# Designing a nanobody against a PemK/MazF family toxin

The target is a type II toxin-antitoxin system PemK/MazF family toxin from Alphaproteobacteria.

Target sequence: MTFEPFDVVVLPFPYSDRLAEKRRPALVVSAAGMGASLERLWVAMITTDRDRRLFGDASIGDPDAAGLPAASIIRASKIATIELTHVVRRAGRLATADQDAARLALKACAGF

Starting nanobody, numbered sequentially like the target: EVQLVESGGGLVQAGGSLRLSCVASGIDIEDHQMAWYRQPPGNERDWVATIDGDDLEYADSVKGRFTVSRDNAKNTLYLQMNSLEPEDTATYYCWDFDEGIWGQGTLVTVSS

Here is the predicted structure of the unmutated complex.
Amino acid sequence: MTFEPFDVVVLPFPYSDRLAEKRRPALVVSAAGMGASLERLWVAMITTDRDRRLFGDASIGDPDAAGLPAASIIRASKIATIELTHVVRRAGRLATADQDAARLALKACAGF
Amino acid sequence: EVQLVESGGGLVQAGGSLRLSCVASGIDIEDHQMAWYRQPPGNERDWVATIDGDDLEYADSVKGRFTVSRDNAKNTLYLQMNSLEPEDTATYYCWDFDEGIWGQGTLVTVSS
């Protein structure tokens, strides 16, 4: 199945400073046609580290809709390209208000 | 079918110890990324500890006092809690990142 923007997926997210990738939730930010056509996704990092505030961070107000275990943030400044076959599962989808916040954060980081 | 069941909670004096168990059924958790979370009364759910293979991580508030471990033969996740403080009072949940499921929780009350 294709993934749409603002789906939350679980996948091995690449850490630049670790030997092993951890399975964690990430926010799909690529268009559905990209996944279907190229079998890859652009994903933004989701983290629970709410004490550090970085440019492009957006809070997730409804973690249950997103399939998340706790209050989390979207770190729009941390984007990765992930092969579709590496997705473990679809955890959920951002609630509408959280999609709006994510859009603003992604625009700010992407410069559009 | 697929289930996590926590146990081992109870009332304990400050300075005491408890060991929590999370028994999985319907799945094999050996290769899964597992975690403990806790929800203090009237508060949000907080991350406590994560285990992924040999990689263990702890929240700063519990580091040095709590130990997460796994017994693959029993398909069980453990949380050893030492030097308990009243601030550790919460309902404790185990979480399977790979399956996206919770247990029902087990209440820990630490009296002063």
């Amino acid at each position: 199945m294709t993934f749409e923007p603002f789906d939350v997926v679980v996948l091995p997210f690449p850490y630049s400073d670790r030997l092993a990738e951890k399975r964690r939730p990430a926010l799909v930010v690529s268009a559905a046609g990209m996944g279907a056509s190229l079998e890859r996704l652009w994903v933004a990092m989701i983290t629970t580290d709410r004490d550090r505030r970085l440019f492009g961070d957006a809070s997730i107000g409804d973690p249950d809709a997103a399939g998340l275990p706790a209050a989390s943030i979207i770190r729009a400044s941390k984007i990765a390209t992930i092969e579709l076959t590496h997705v473990v599962r679809r955890a959920g989808r951002l609630a509408t208000a959280d999609q709006d916040a994510a859009r603003l954060a992604l625009k700010a980081c992407a410069g559009f | 079918e697929v289930q996590l069941v926590e146990s081992g909670g109870g009332l304990v004096q400050a300075g005491g110890s408890l060991r929590l168990s999370c028994v999985a059924s319907g799945i094999d958790i050996e290769d899964h990324q597992m975690a403990w979370y806790r929800q203090p009364p009237g508060n949000e759910r907080d991350w406590v500890a994560t285990i992924d293979g040999d990689d263990l991580e702890y929240a700063d508030s519990v580091k040095g006092r709590f130990t997460v471990s796994r017994d693959n033969a029993k398909n069980t996740l453990y949380l050893q809690m030492n030097s308990l403080e009243p601030e550790d009072t919460a309902t404790y949940y185990c979480w399977d990142f790979d399956e996206g499921i919770w247990g029902q929780g087990t209440l820990v009350t630490v009296s002063s």

All structures and binding outcomes here come from computed models of the complex and their scores, not from measurement.

## Step 1: serine in place of Asp31 and Asp52, arginine in place of Asp98

How do these mutations affect the starting nanobody?

The modelled interface deteriorates sharply, and no reliable pose emerges. All three aspartates originally contact target Arg23: Asp31 in CDR1 by a backbone hydrogen bond, Asp52 in CDR2 and Asp98 in CDR3 by salt bridges. Replacing that negative charge with a positive one probably repels the arginine.

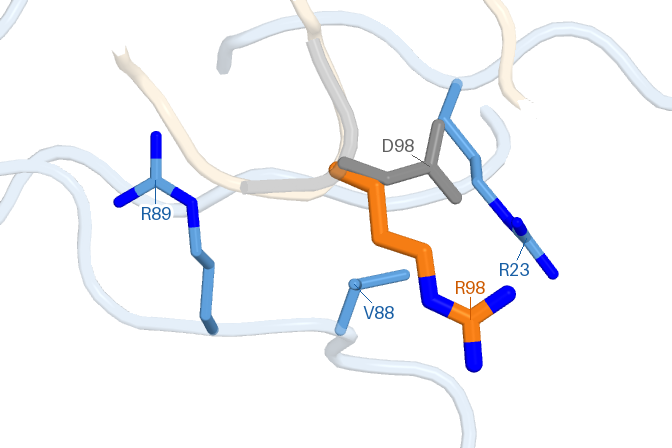
Arginine in place of Asp98 near target Arg23, Val88 and Arg89, with the old side chain gray, the new one orange and target residues blue. The close-ups each come from a single predicted structure, whose polar contacts are dashed; the text follows the consensus of the predictions, so the two can differ.

## Step 2: tyrosine in place of Asp55, isoleucine in place of Trp95

What does this pair do to the starting design?

It is expected to reduce affinity greatly, and the binder's placement becomes uncertain. Asp55 in CDR2 pairs with target Lys22, while Trp95 in CDR3 rests against target Pro69. Tyrosine lacks the charge and isoleucine the broad ring, so either could be responsible.

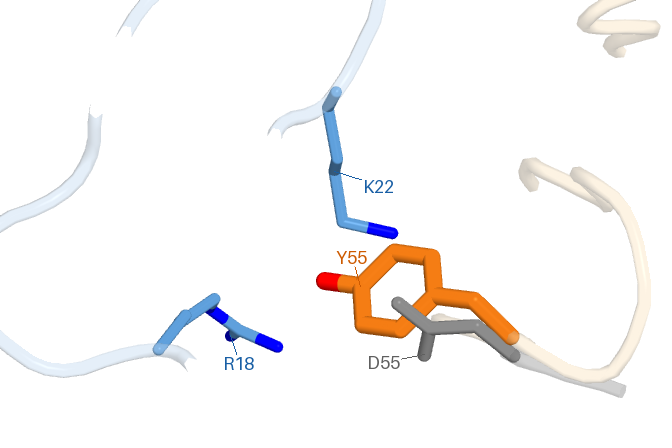
Tyrosine in place of Asp55, overlaid on the earlier pose near target Arg18 and Lys22.

## Step 3: leucine in place of Asp96, glycine in place of Asp98

How does the design fare without these CDR3 acids?

It is far inferior by the score, with no dependable pose. Asp96 only grazes target Arg89, whereas Asp98 packs against and forms a salt bridge with target Arg23. Losing Asp98 seems the likelier cause.

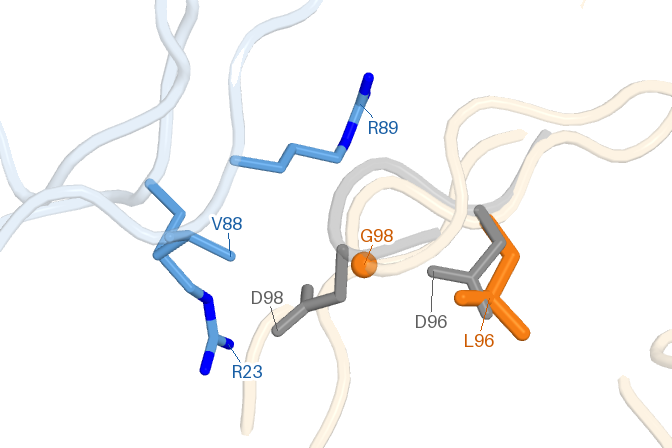
Leucine at 96 and glycine at 98, overlaid on the earlier pose near target Arg23 and Arg89.

## Step 4: asparagine in place of Asp31, glycine in place of Asp52, isoleucine in place of Phe97

What follows from changing all three CDRs?

The modelled interface improves, and these mutations carry forward. Asn31 and Ile97 preserve the backbone hydrogen bonds to target Arg23 and Arg89, respectively, which need no particular side chain. Gly52 gives up the salt bridge to target Arg23, so the contacts do not explain the gain.

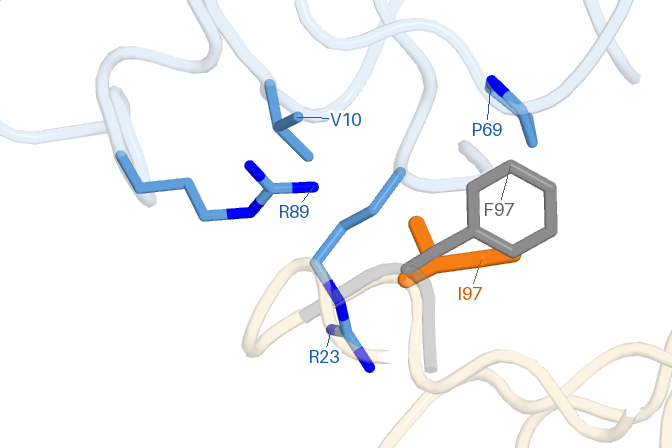
Isoleucine in place of Phe97 near target Val10, Arg23 and Arg89.

## Step 5: alanine in place of Glu57, asparagine in place of Asp98

How does this compare with the best design so far?

Predicted affinity falls steeply, and the model finds no trustworthy pose. Alanine removes the CDR2 salt bridge from Glu57 to target Lys22. Asparagine resembles Asp98 in shape but cannot balance the charge of target Arg23. Either loss may matter.

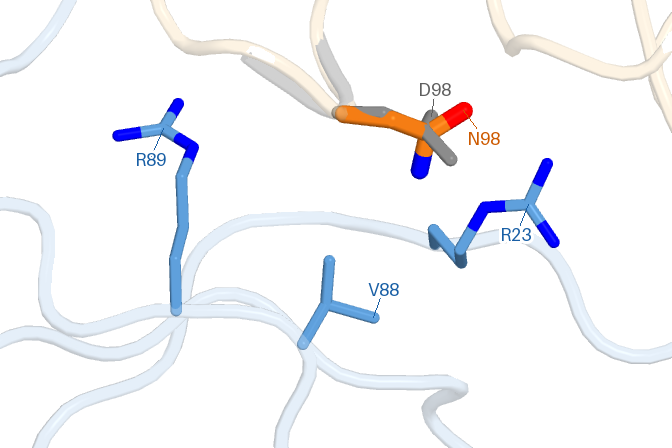
Asparagine in place of Asp98, overlaid on the earlier pose near target Arg23 and Arg89.

## Step 6: aspartate in place of Gln33, tryptophan in place of Glu99

What happens with an acid added to CDR1 and an aromatic to CDR3?

The variant is far inferior by the score. Asp33 retains glutamine's packing against target Lys22 and Arg23 and its hydrogen bond to the Arg23 backbone, and adds a salt bridge there. Position 99 still only brushes target Arg89. Binder Glu57 stops packing against target Lys22, but that hardly explains so large a drop.

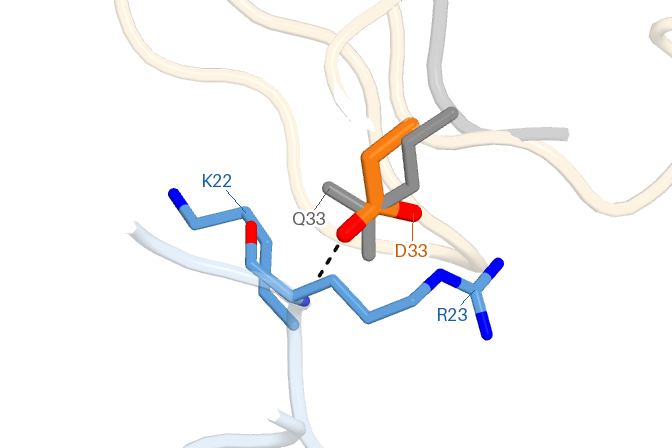
Aspartate in place of Gln33 beside target Lys22 and Arg23.

## Step 7: methionine in place of Gln33, threonine in place of Glu99

How do different residues at the same positions fare?

They are expected to enhance affinity, and both join the best design so far. Met33 loses the hydrogen bond but still packs against target Lys22 and Arg23, whose long hydrocarbon stems may suit it. Thr99 remains peripheral. In the framework, Arg45 and Trp47 gain packing against target Pro69 and Thr48, respectively, while Glu44 loses its salt bridge to target Arg50. Neither mutation can be credited alone.

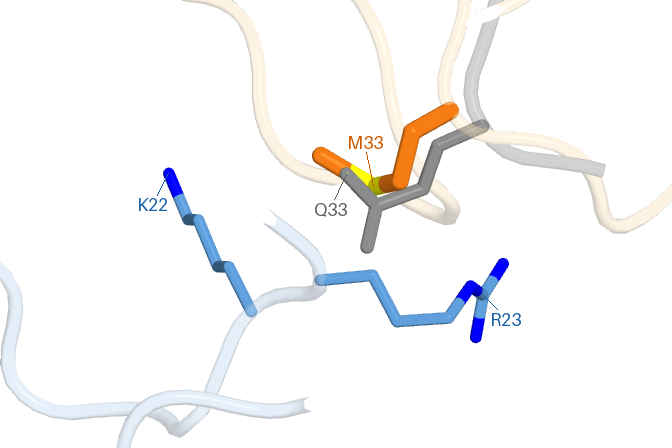
Methionine in place of Gln33 beside target Lys22 and Arg23.

## Step 8: leucine in place of Ile97, glutamine in place of Thr99

What do these CDR3 mutations achieve?

The score is essentially unchanged, and neither is kept. Leu97 holds the backbone bond to target Arg89 and adds packing against target Val10, Arg24 and Pro25, while Gln99 stays at the margin. Binder Arg45 no longer packs against target Pro69, perhaps cancelling the benefit.

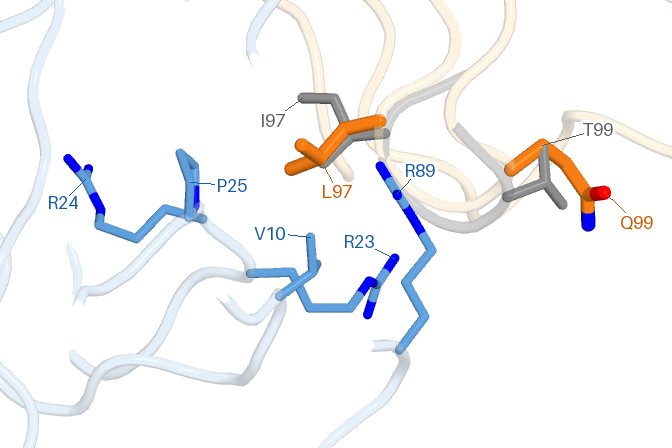
Leucine at 97 and glutamine at 99 near target Val10, Arg24, Pro25 and Arg89.

## Step 9: aspartate in place of Gly52, leucine in place of Ile97, glutamine in place of Thr99

What if Asp52 accompanies the previous pair?

The modelled interface deteriorates relative to the best design so far. Asp52 regains its salt bridge to target Arg23 and Leu97 packs against target Val10 and Arg23, but framework Arg45 and Trp47 lose their packing. Only Asp52 separates this variant from step 8, so it appears unfavorable in this combination.

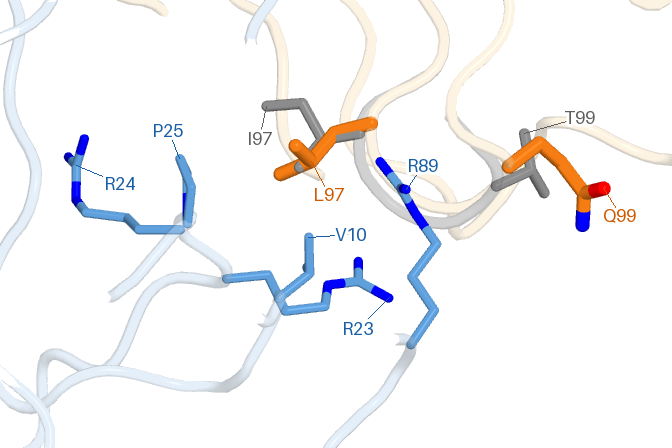
Leucine at 97 and glutamine at 99 near target Val10, Arg23 and Arg89.

## Step 10: aspartate in place of Thr99, phenylalanine in place of Gly100

How does the edge of CDR3 respond?

A large loss of affinity is predicted, with no convincing pose. Both original residues merely skim target Arg89, so lost contacts explain little. The loop may need glycine's flexibility or small size.

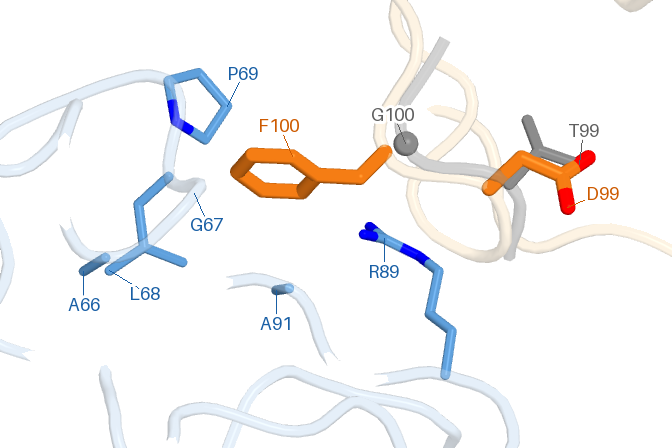
Aspartate at 99 and phenylalanine at 100, overlaid on the earlier pose near target Gly67, Pro69 and Arg89.

## Step 11: aspartate in place of Asn31, glutamine in place of Met33 and Thr99

What comes of restoring the original CDR1 alongside Gln99?

The result is inferior by the score. Gln33 recovers its hydrogen bond to the backbone of target Arg23, but Asp31 lacks the bond Asn31 makes to that residue. Packing against target Lys22 by binder positions 33 and 55 disappears, as does packing by framework Arg45 and Trp47. These losses plausibly outweigh the recovered bond.

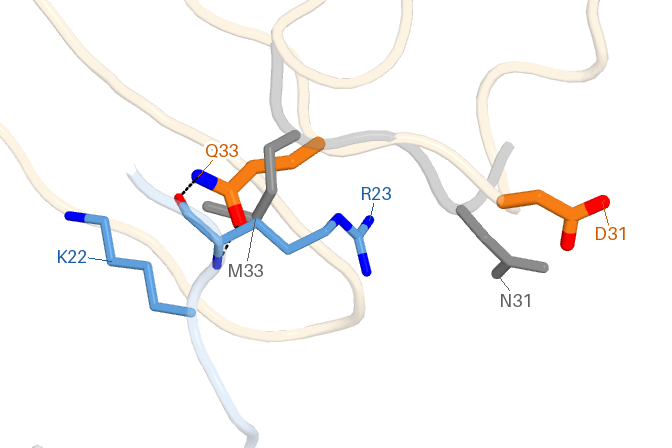
Aspartate at 31 and glutamine at 33 near target Lys22 and Arg23.

## Step 12: serine in place of Asn31, tryptophan in place of Asp98, alanine in place of Gly100

How does this trio fare?

The modelled interface deteriorates severely, leaving the pose unresolved. Tryptophan could lie against an arginine, but it cannot reproduce Asp98's salt bridge to target Arg23. The simultaneous changes to Asn31, which bonds to that arginine, and to peripheral Gly100 may contribute.

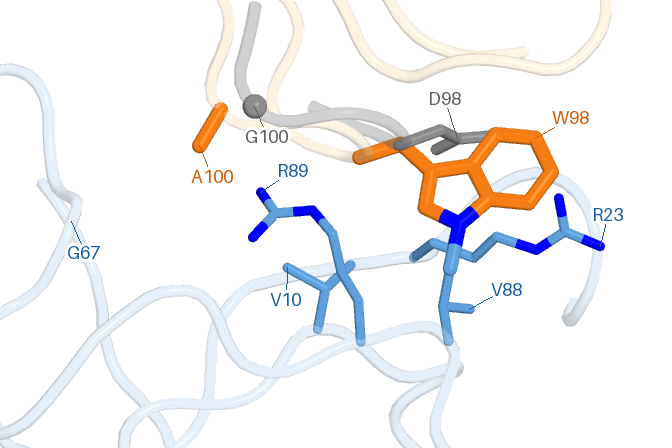
Tryptophan at 98 and alanine at 100 near target Arg23, Gly67 and Arg89.

## Step 13: tyrosine in place of Met33, isoleucine in place of Leu56, aspartate in place of Ile97

What is the effect of these mutations?

They are expected to reduce affinity sharply. Tyr33 packs against target Arg23 but no longer Lys22, and position 56 makes no lasting contact either way. Asp97 keeps the backbone bond to target Arg89, yet its charge probably suits nearby target Val10 and Pro25 poorly. Binder Asn31 and Arg45 also lose their hold on target Arg23 and Pro69, respectively.

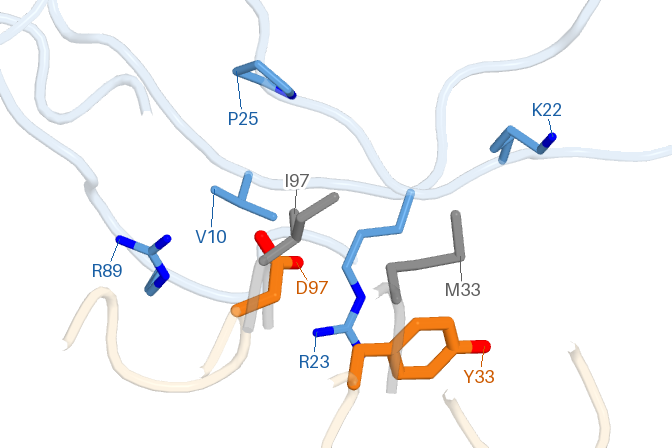
Tyrosine at 33 and aspartate at 97 near target Val10, Lys22, Arg23 and Pro25.

## Step 14: leucine in place of Ile97, glutamate in place of Asp98

How do two conservative mutations fare?

The design is far inferior by the score. Glu98 reproduces aspartate's contacts and Leu97 adds packing, but the pose shifts: binder Asn31 and Met33 lose their bond and packing to target Arg23, and Arg45 its packing against target Pro69. Since Leu97 is tolerated in step 8, glutamate's extra length is the likelier cause.

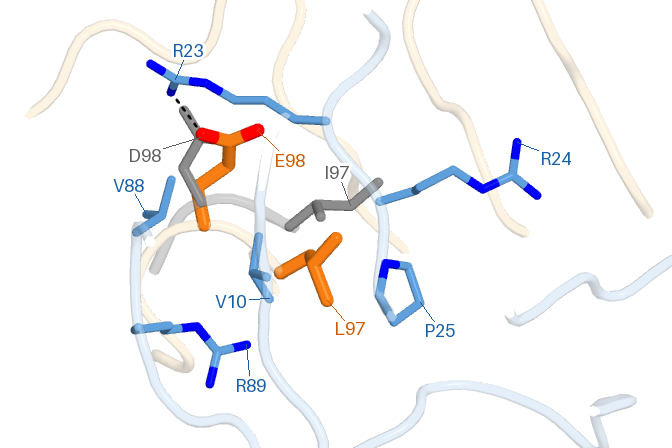
Leucine at 97 and glutamate at 98 near target Val10, Arg23, Pro25 and Arg89.

## Step 15: arginine in place of His32, methionine in place of Trp95, leucine in place of Asp98

What does the model make of this combination?

The interface deteriorates drastically, and no credible pose is found. Position 32, which lightly touches target Arg23, now brings a like charge, while Leu98 removes an opposite one. Met95 also lacks the flat ring that covers target Pro69. Any of these could contribute.

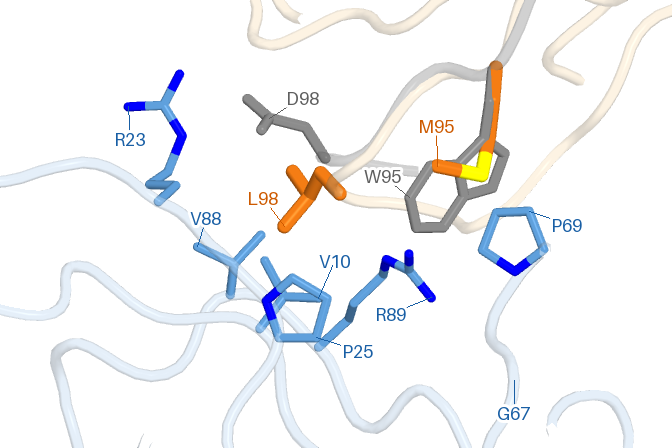
Methionine at 95 and leucine at 98, overlaid on the earlier pose near target Arg23 and Pro69.

## Step 16: aspartate in place of Ile97, asparagine in place of Thr99

What happens with this polar pair in CDR3?

Predicted affinity drops greatly. Both positions keep their contacts with target Arg89, but the binder moves. Its Asn31 bond and Met33 packing to target Arg23 vanish, and its Arg45 trades packing against target Pro69 for a salt bridge to target Asp64. Together with step 13, this suggests that position 97 favors a nonpolar side chain.

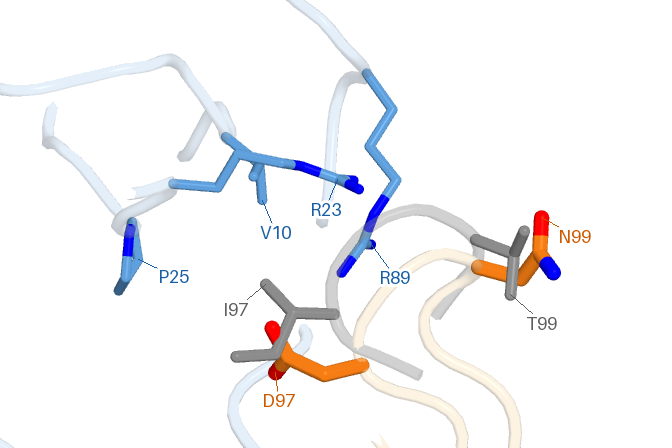
Aspartate at 97 and asparagine at 99 near target Val10, Pro25 and Arg89.

## Step 17: glutamine in place of Met33, aspartate in place of Gly52, leucine in place of Ile97

How do these previously tried mutations work together?

The combination is superior by the score and becomes the best design so far. Gln33 bonds to the backbone of target Arg23, Asp52 pairs with its charge, and Leu97 packs against it and target Val10 and Pro25. Some framework packing is lost, but binder Asp60 no longer sits close to the like-charged target Asp51. Step 9 also has Asp52 and Leu97, so their benefit apparently depends on Gln33, Thr99 or both.

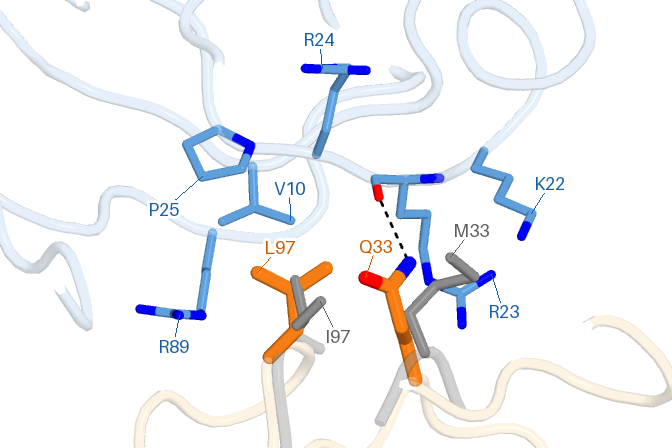
Glutamine at 33 and leucine at 97 near target Val10, Lys22, Arg23 and Pro25.

## Step 18: serine in place of Asp52, tyrosine in place of Asp98

How does the design respond to hydroxyls replacing these acids?

A large reduction in affinity is expected. Tyr98 still packs against target Arg23, but neither replacement forms a salt bridge with it, and Ser52 makes no stable contact. Binder Asn31 loses its hydrogen bond and Leu97 its packing against target Pro25. Packing alone seems insufficient at this arginine.

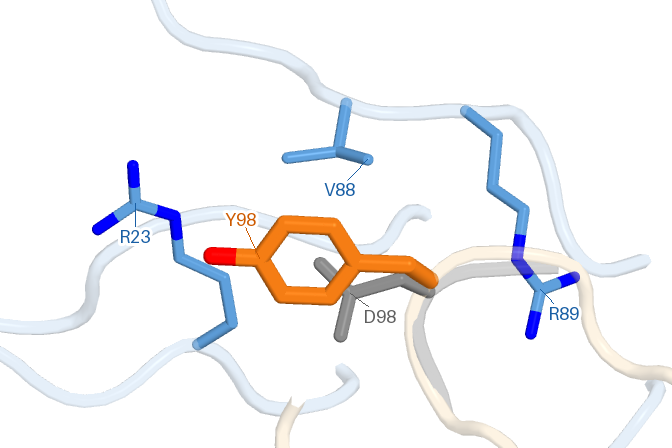
Tyrosine in place of Asp98 near target Arg23, Val88 and Arg89.

## Step 19: glutamine in place of Glu57, tryptophan in place of Asp98, arginine in place of Gly100

What does this shift toward positive charge do?

The variant is far inferior by the score and cannot be placed reliably. Glu57 now only grazes target Lys22, so the likelier problems are losing Asp98's salt bridge to target Arg23 and putting Arg100 near target Arg89.

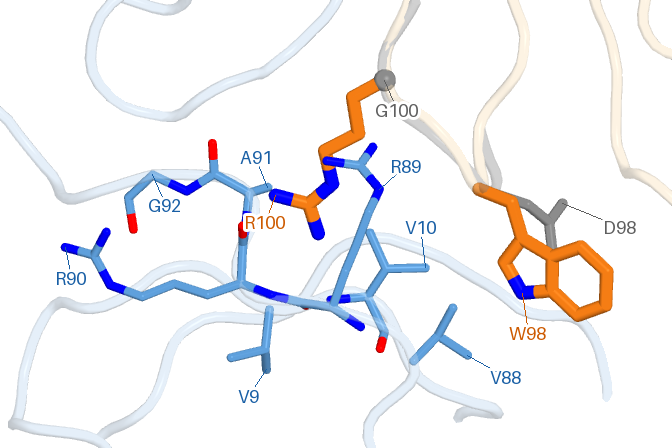
Tryptophan at 98 and arginine at 100, overlaid on the earlier pose near target Val10, Arg89 and Arg90.

## What this target wants from a binder

The best design overall comes from step 17. It has a confidently modelled interface and is far superior to the start by the score, with asparagine in place of Asp31, leucine in place of Phe97 and threonine in place of Glu99.

Final sequence: EVQLVESGGGLVQAGGSLRLSCVASGIDIENHQMAWYRQPPGNERDWVATIDGDDLEYADSVKGRFTVSRDNAKNTLYLQMNSLEPEDTATYYCWDLDTGIWGQGTLVTVSS

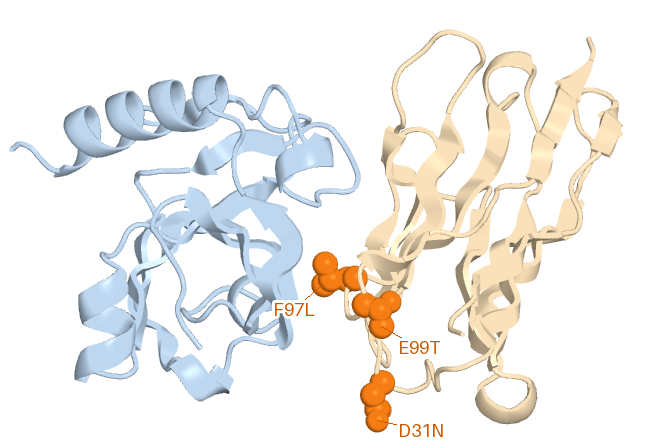
The final complex, with the target pale blue, the binder pale orange and side chains that differ from the start as orange spheres.

The predictions favor a binder that surrounds target Arg23, with salt bridges from Asp98 and Asp52 and hydrogen bonds from Asn31 and Gln33. Every variant that replaces Asp98 fares far worse, even with glutamate, although none changes it alone. Positions 33 and 52 are more adaptable and depend on their partners. Binder Asp55 supplies the acid for target Lys22.

At binder position 97, the models favor a branched nonpolar residue, with leucine packing against target Val10 and Pro25 while its backbone bonds to target Arg89. Binder Tyr37, Trp95 and Trp102 present aromatic surfaces to target Pro69, and binder Arg45 bonds to that proline's backbone.

The predictions argue against combinations that remove Asp98, Trp95 or Gly100, put an acid at 97, or bring positive charge toward the target's arginines. They also caution against adding acids indiscriminately, since a new salt bridge can accompany a poorer modelled interface.